# Nanobody swaps against a Nannocystis putative polyhydroxyalkanoic acid system protein

Target, the putative polyhydroxyalkanoic acid system protein from Nannocystis: MAQIDIRRANPLGKAAARERTEALARRLEAKFDIRWQWRGDDLAFNAPQGPARGTTGTISVDDAHVRVQVTLPLLLRAFRGRVEDRVNDELNKLLA

Starting nanobody, numbered sequentially along the chain: QVQLQESGGGLVQSGGSLRLSCAASRNILSIFWIGWYRQAPGNQRELVASITSSGGTEYVDSVKGRFTISRDIAENTVYLQMNSLNPEDTAVYYCKGLVLDRRNWDVYWGKGTQVTVSS

Computed backbone of the complex, before any changes:
Amino acid sequence: MAQIDIRRANPLGKAAARERTEALARRLEAKFDIRWQWRGDDLAFNAPQGPARGTTGTISVDDAHVRVQVTLPLLLRAFRGRVEDRVNDELNKLLA
Amino acid sequence: QVQLQESGGGLVQSGGSLRLSCAASRNILSIFWIGWYRQAPGNQRELVASITSSGGTEYVDSVKGRFTISRDIAENTVYLQMNSLNPEDTAVYYCKGLVLDRRNWDVYWGKGTQVTVSS
């Protein structure tokens, strides 16, 4: 069960939102050692090591919405509020 | 802004030891996470060991039991003690810091220090 689950309307359409979602994933890979892959229209991600180790999640993209779900490991749950704020900021940038 | 400076690299014989230092320009308790990475020629940079602001440590399997990460808060320095070195440990070693505040997720890298282990 994801502790963070945020959905936003997608004014860009699926193709543009997918492209920007992949760009976000590459930035997260560089900063947090996140691994990611597309599974259909869902970008699945996890952190096997690094500062976010144990985190998993999904960014789901369709023509109507973009949805971010994040599951934090027990040791990182104290930072849930900070992660949620960052997810909202990243979604604002992604959909602008 | 955070500056990180590595030191302590050099040439050492197999089986030997080195201690690397990562000096930070700010109080290391304000840096959420500090990690040591290494990169051999032709390879991707890989995490070796890390320490959080709360003092929690983690190691990759290939260095467990041989490397120890520690810190001196008064000196704003993180150390990597590397024992039982072998030629596969030869790499440039980098210090990485991650600052998480309300507005910024900032990553800082040092410039690296060369470790060469001869057989």

All structures and binding effects here were computationally predicted, not measured in experiments.

## CDR3 and CDR1 at the target's helices

L100I, in CDR3, left the nanobody about as likely to bind, by the model. Leu100 had hydrogen-bonded to target Arg82 through its backbone, whereas Ile100 only grazed that residue. Losing the bond apparently cost little, and the starting design remained the current lead.

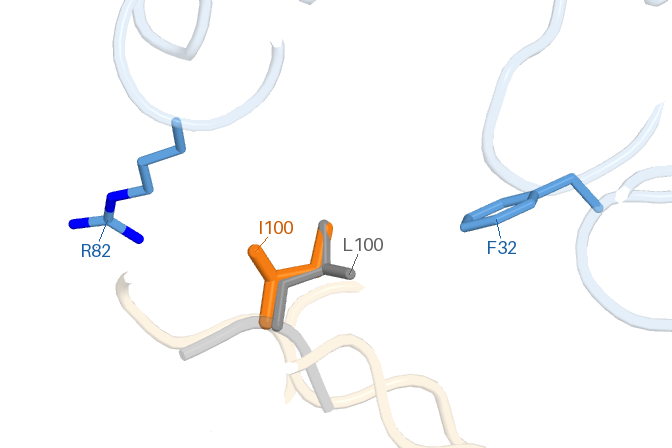
L100I near target Phe32 and Arg82, with the old side chain gray, the new one orange and target residues blue. Throughout, dashed lines are the polar contacts of just the one model drawn; only those that persist from model to model count as bonds in the text.

F32I, in CDR1, also made no real difference to the predicted chance of binding and was not kept. Binder Phe32 had rested against target Leu76 and Phe79, while the smaller Ile reached only Phe79. Elsewhere, binder Trp33 gained a hydrogen bond to the target's Gly50 backbone and binder Thr52 met target Leu75, perhaps compensating.

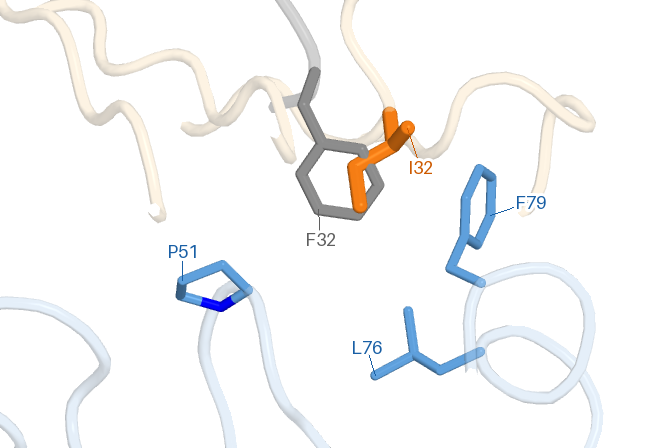
F32I beside target Pro51, Leu76 and Phe79.

With F32W/N104Y, the model rated binding less likely. Both swaps added bulk, one at the target's Leu76/Phe79 patch and one in CDR3, where Asn104 had just brushed target Arg86. Crowding was plausible, but there was no reliable pose to confirm it.

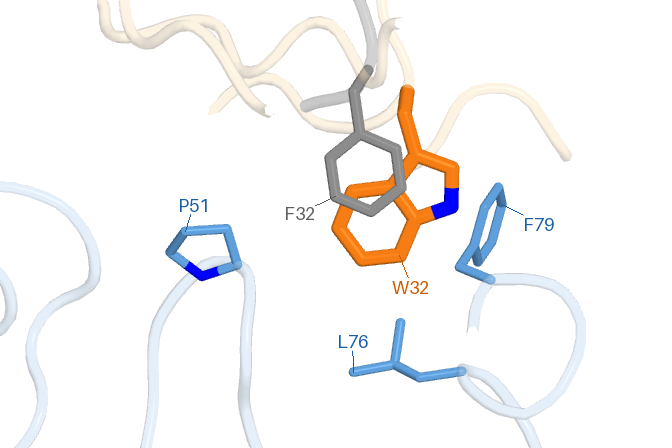
F32W beside target Pro51, Leu76 and Phe79.

The CDR3 pair L98Y/V107I lowered the modelled likelihood of binding. Leu98 had lain against target Phe32 and Pro51, and Val107 against target Lys31. Tyr brought a ring and a polar hydroxyl to a nonpolar spot, and Ile an extra carbon. The variant could not be placed with confidence, and neither swap could be singled out.

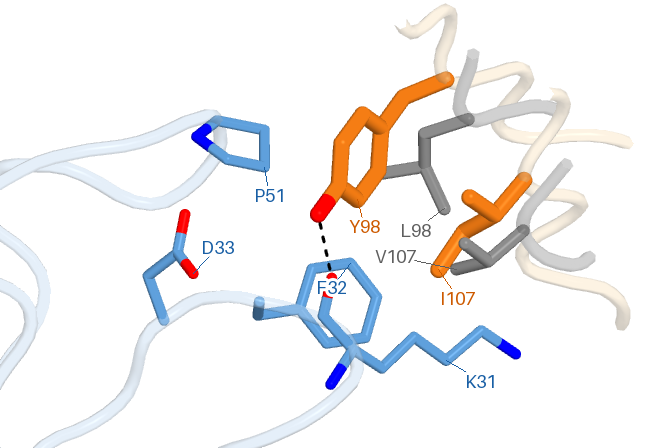
L98Y/V107I with target Lys31, Phe32, Asp33 and Pro51.

R103H, also in CDR3, was predicted to be about as likely to bind as the current lead. Arg103 had made only glancing contact with target Arg86. His103 bonded to it through the backbone and also hydrogen-bonded to target Asp89. These additions brought no evident benefit, and the swap was dropped.

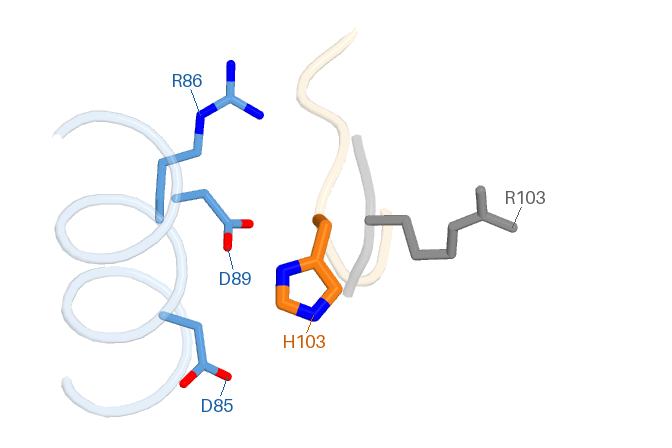
R103H near target Asp85, Arg86 and Asp89.

## The target's Gly50 to Arg53 loop and its neighbors

E58D/L98G was far less likely to bind, by the model. Glu58, in CDR2, had formed a salt bridge with target Arg53, and Asp kept the charge with a shorter reach. Gly removed the side chain that had covered target Phe32 and Pro51. Either loss could have mattered, and no dependable pose emerged.

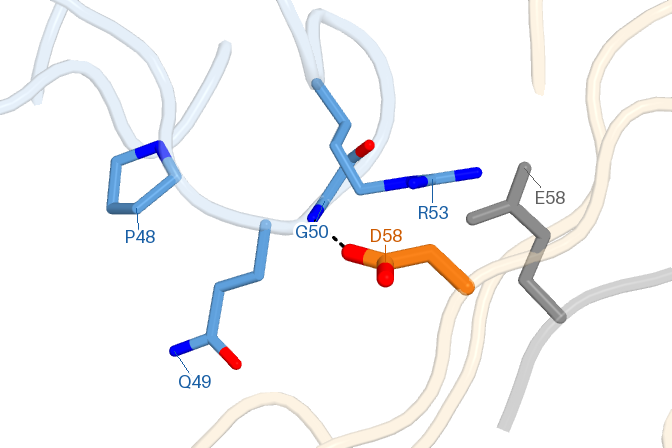
E58D with target Pro48, Gln49, Gly50 and Arg53.

Predicted binding became far less likely with F32I/L98G too, again without a trustworthy pose. Since F32I alone had been neutral, suspicion fell on Gly98. It probably left target Phe32 and Pro51 uncovered and may have loosened CDR3.

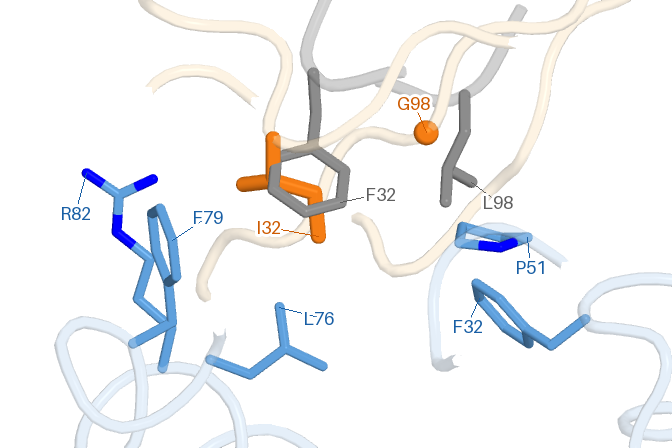
F32I/L98G with target Phe32, Pro51, Leu76, Phe79 and Arg82.

L100A reduced the computed likelihood of binding and left the placement uncertain. Leu100's bond to target Arg82 had used the backbone, which Ala retained, so that contact did not explain the drop. Given that Ile had been tolerated, the position seemed to need nonpolar bulk.

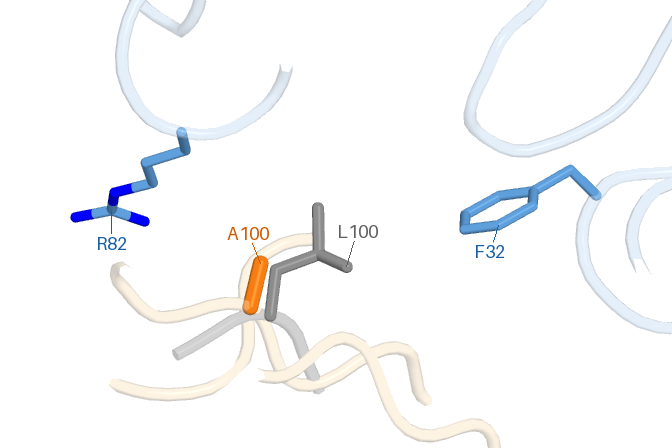
L100A near target Phe32 and Arg82.

The model judged W33K/L98R far less likely to bind. Binder Trp33, in CDR1, had lain over target Gly50 and Pro51, next to Leu98's contact with Pro51 and target Phe32. Two flexible, positive side chains presumably suited this nonpolar surface poorly, though no firm pose showed how.

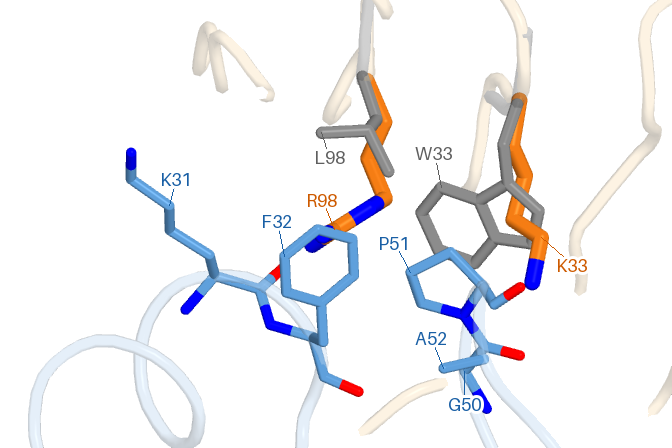
W33K/L98R laid onto the earlier design's pose, with target Lys31, Phe32, Gly50, Pro51 and Ala52.

For L100I/V107R, binding was predicted to be less likely, and the pose was unresolved. L100I had been neutral by itself, which pointed to Arg107. It replaced a compact Val touching target Lys31 with a long, positive side chain that Lys31 may have repelled.

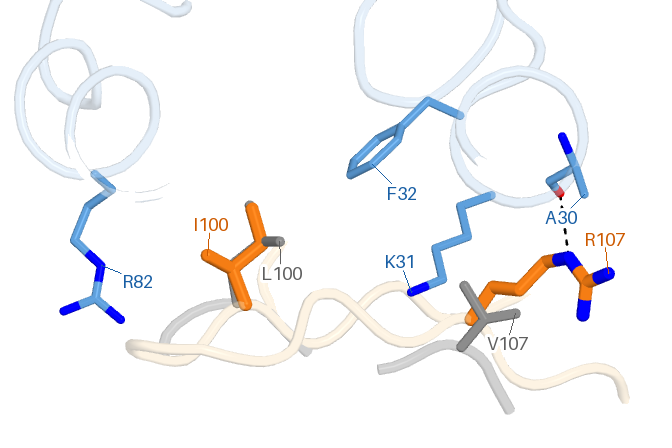
L100I/V107R with target Ala30, Lys31, Phe32 and Arg82.

F32N/E58K sharply cut the modelled chance of binding and yielded no convincing pose. Asn put a polar amide where binder Phe32 had met target Leu76 and Phe79, while Lys reversed the charge facing target Arg53. Both were plausible causes.

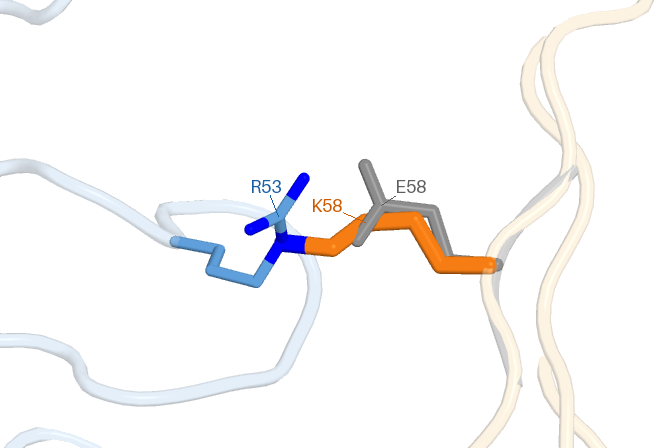
E58K laid onto the earlier design's pose, with target Arg53.

## CDR1 and the target's Leu76/Phe79 patch

F32E on its own was less likely to bind, according to the model. The pose was uncertain, but replacing the ring that touched target Leu76 and Phe79 with a carboxylate probably asked a charge to give up water for a greasy surface.

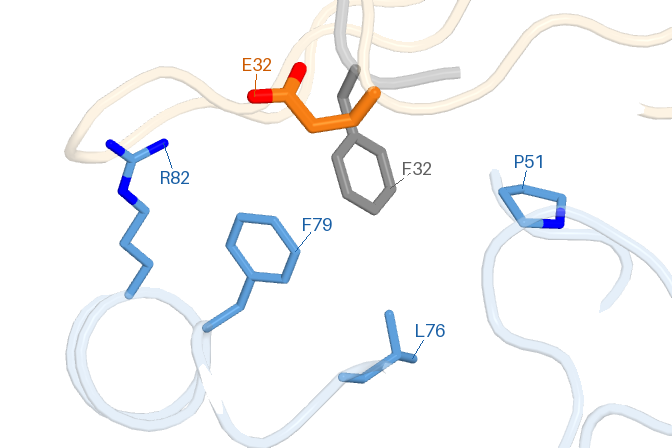
F32E with target Pro51, Leu76, Phe79 and Arg82.

F32A likewise lowered the predicted odds of binding, with no settled pose. Ala was nonpolar, but its lone methyl was probably too short to reach target Phe79 as Phe and Ile had.

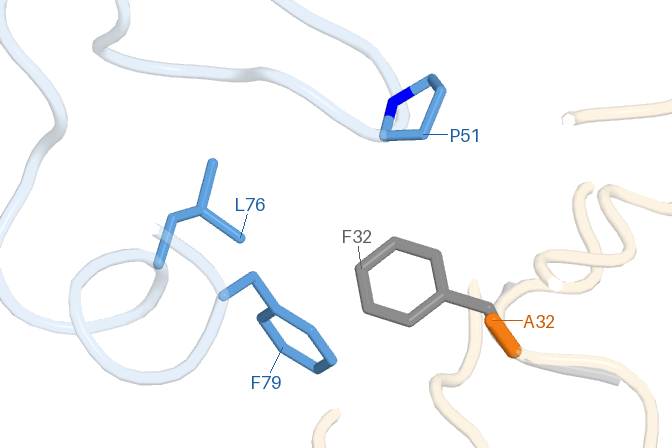
F32A with target Pro51, Leu76 and Phe79.

The model also found F32R less likely to bind and could not position it reliably. With both charges and a small side chain disfavored, the patch appeared to want a sizeable hydrophobic partner. The starting design was still the current lead.

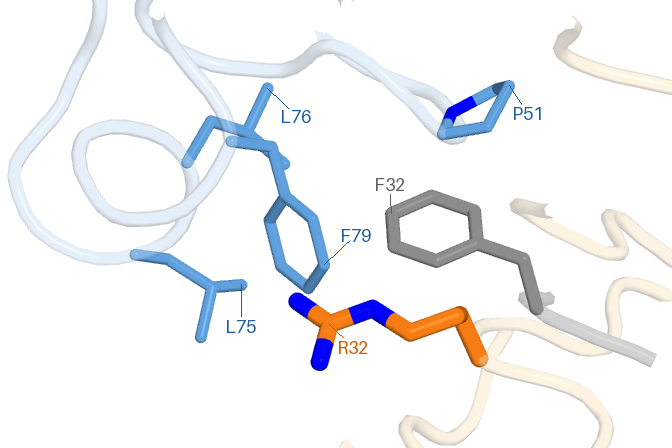
F32R with target Pro51, Leu75, Leu76 and Phe79.

## CDR3 between target Lys31 and Arg86

F32I/W105F was far more likely to bind, by the model, and became the current lead. Trp105, in CDR3, had touched target Phe32, Val83 and Arg86, with a backbone hydrogen bond to Lys31. The smaller Phe105 stayed against Val83 and Arg86, and its backbone bonded to Arg86 instead. Ile32 again kept only target Phe79.

Nearby, binder Lys96 and Asp106 gained salt bridges to target Asp33 and Lys31, respectively, and the binder's Asp101 backbone bonded to target Arg82. Leu98 lost touch with target Phe32. Because F32I alone had been neutral, the smaller ring at 105 probably let CDR3 settle differently, although it may have needed Ile32 to do so.

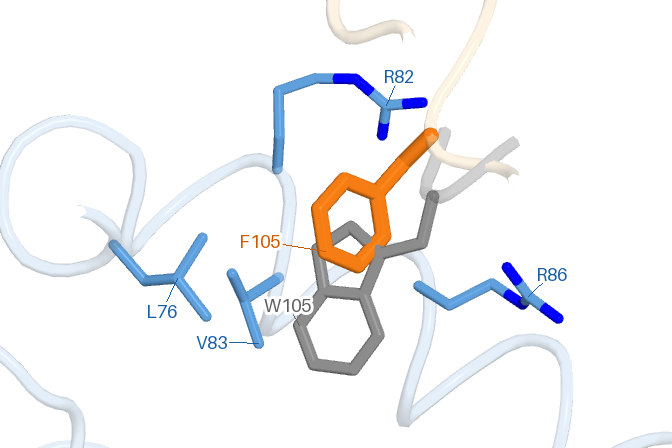
W105F with target Leu76, Arg82, Val83 and Arg86, the old binder laid onto the new pose.

Adding L98F raised the predicted likelihood of binding further, making this variant the current lead. Leu98 had been left touching only target Pro51, whereas Phe98 reached both Pro51 and target Phe32, suggesting that the ring filled a nonpolar gap. Binder Trp33 bonded to the target's Gly50 backbone, and binder Thr52 and Leu100 gained contact with target Leu75 and Arg82, though the Lys96 salt bridge disappeared. The earlier Tyr98 had come with another swap and a different CDR3, so its hydroxyl could not be blamed with certainty.

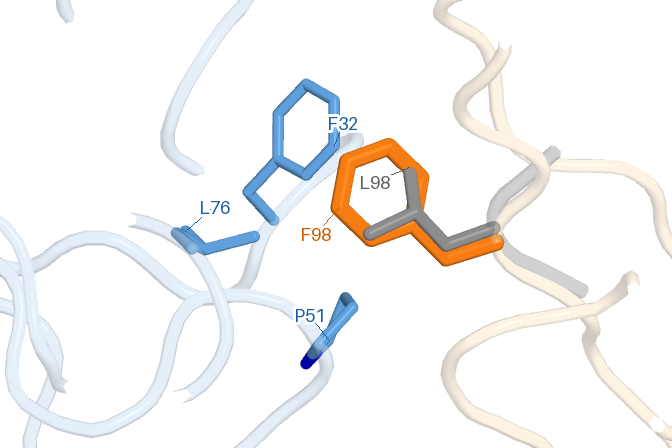
L98F with target Phe32, Pro51 and Leu76.

L100I/V107T was more likely to bind than that lead, by the model, and was kept. Ile100 sat against target Phe79 and Arg82, as Leu100 by then had. Val107 had touched target Lys31 and Phe32. The similarly sized Thr107 contacted target Phe32 and Pro51 and hydrogen-bonded to the Lys31 backbone.

Binder Lys96 regained its salt bridge to target Asp33 and bonded to the Ala30 backbone. Phe98 reached target Leu76, while Thr52 left Leu75. Thr's ability to combine snug contact with hydrogen bonding made it the likelier contributor, but it was never tried alone.

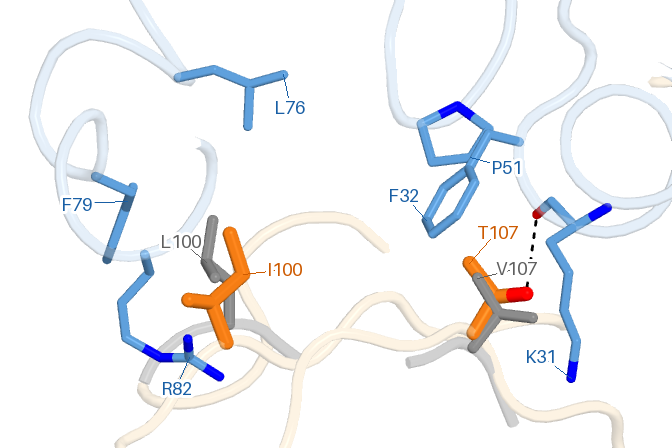
L100I/V107T with target Lys31, Phe32, Pro51, Leu76, Phe79 and Arg82.

## The interface as a whole

The best design carried F32I/L98F/L100I/W105F/V107T. By the model, it was far more likely to bind than the start, and its interface was predicted with confidence.

Final sequence: QVQLQESGGGLVQSGGSLRLSCAASRNILSIIWIGWYRQAPGNQRELVASITSSGGTEYVDSVKGRFTISRDIAENTVYLQMNSLNPEDTAVYYCKGFVIDRRNFDTYWGKGTQVTVSS

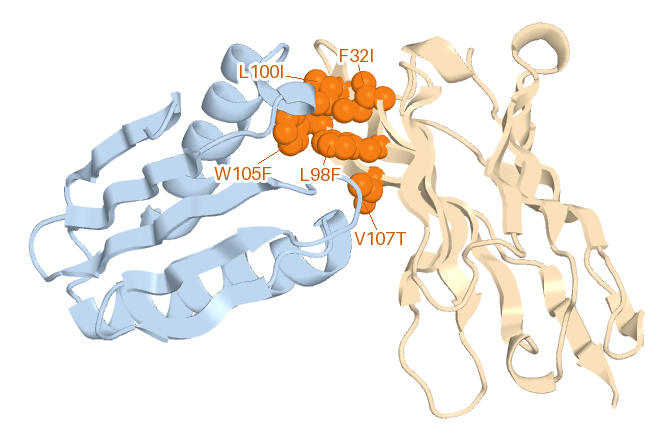
The final complex, with the target pale blue, the binder pale orange and side chains that differ from the start as orange spheres.

The predictions favored hydrophobic side chains of the right size over target Phe32, Pro51, Leu76, Phe79 and Val83. On the binder, that meant Ile or Phe at 32, Trp at 33, Phe at 98, Leu or Ile at 100 and, at least alongside Ile32, Phe rather than Trp at 105.

Around that core, the favored design matched charges: binder Glu58 with target Arg53, Lys96 with Asp33, and Asp106 with Lys31. A compact Thr107 bonded to the target backbone, while framework Tyr37 and Leu47 met target Asp33 and Gln49.

The predictions argued against a charge or Ala at binder position 32, and against Ala at 100. On the evidence of paired swaps only, they also disfavored Gly at 98, positive charges at 33 and 98, and a positive side chain at 58 or 107, where the target was already positive.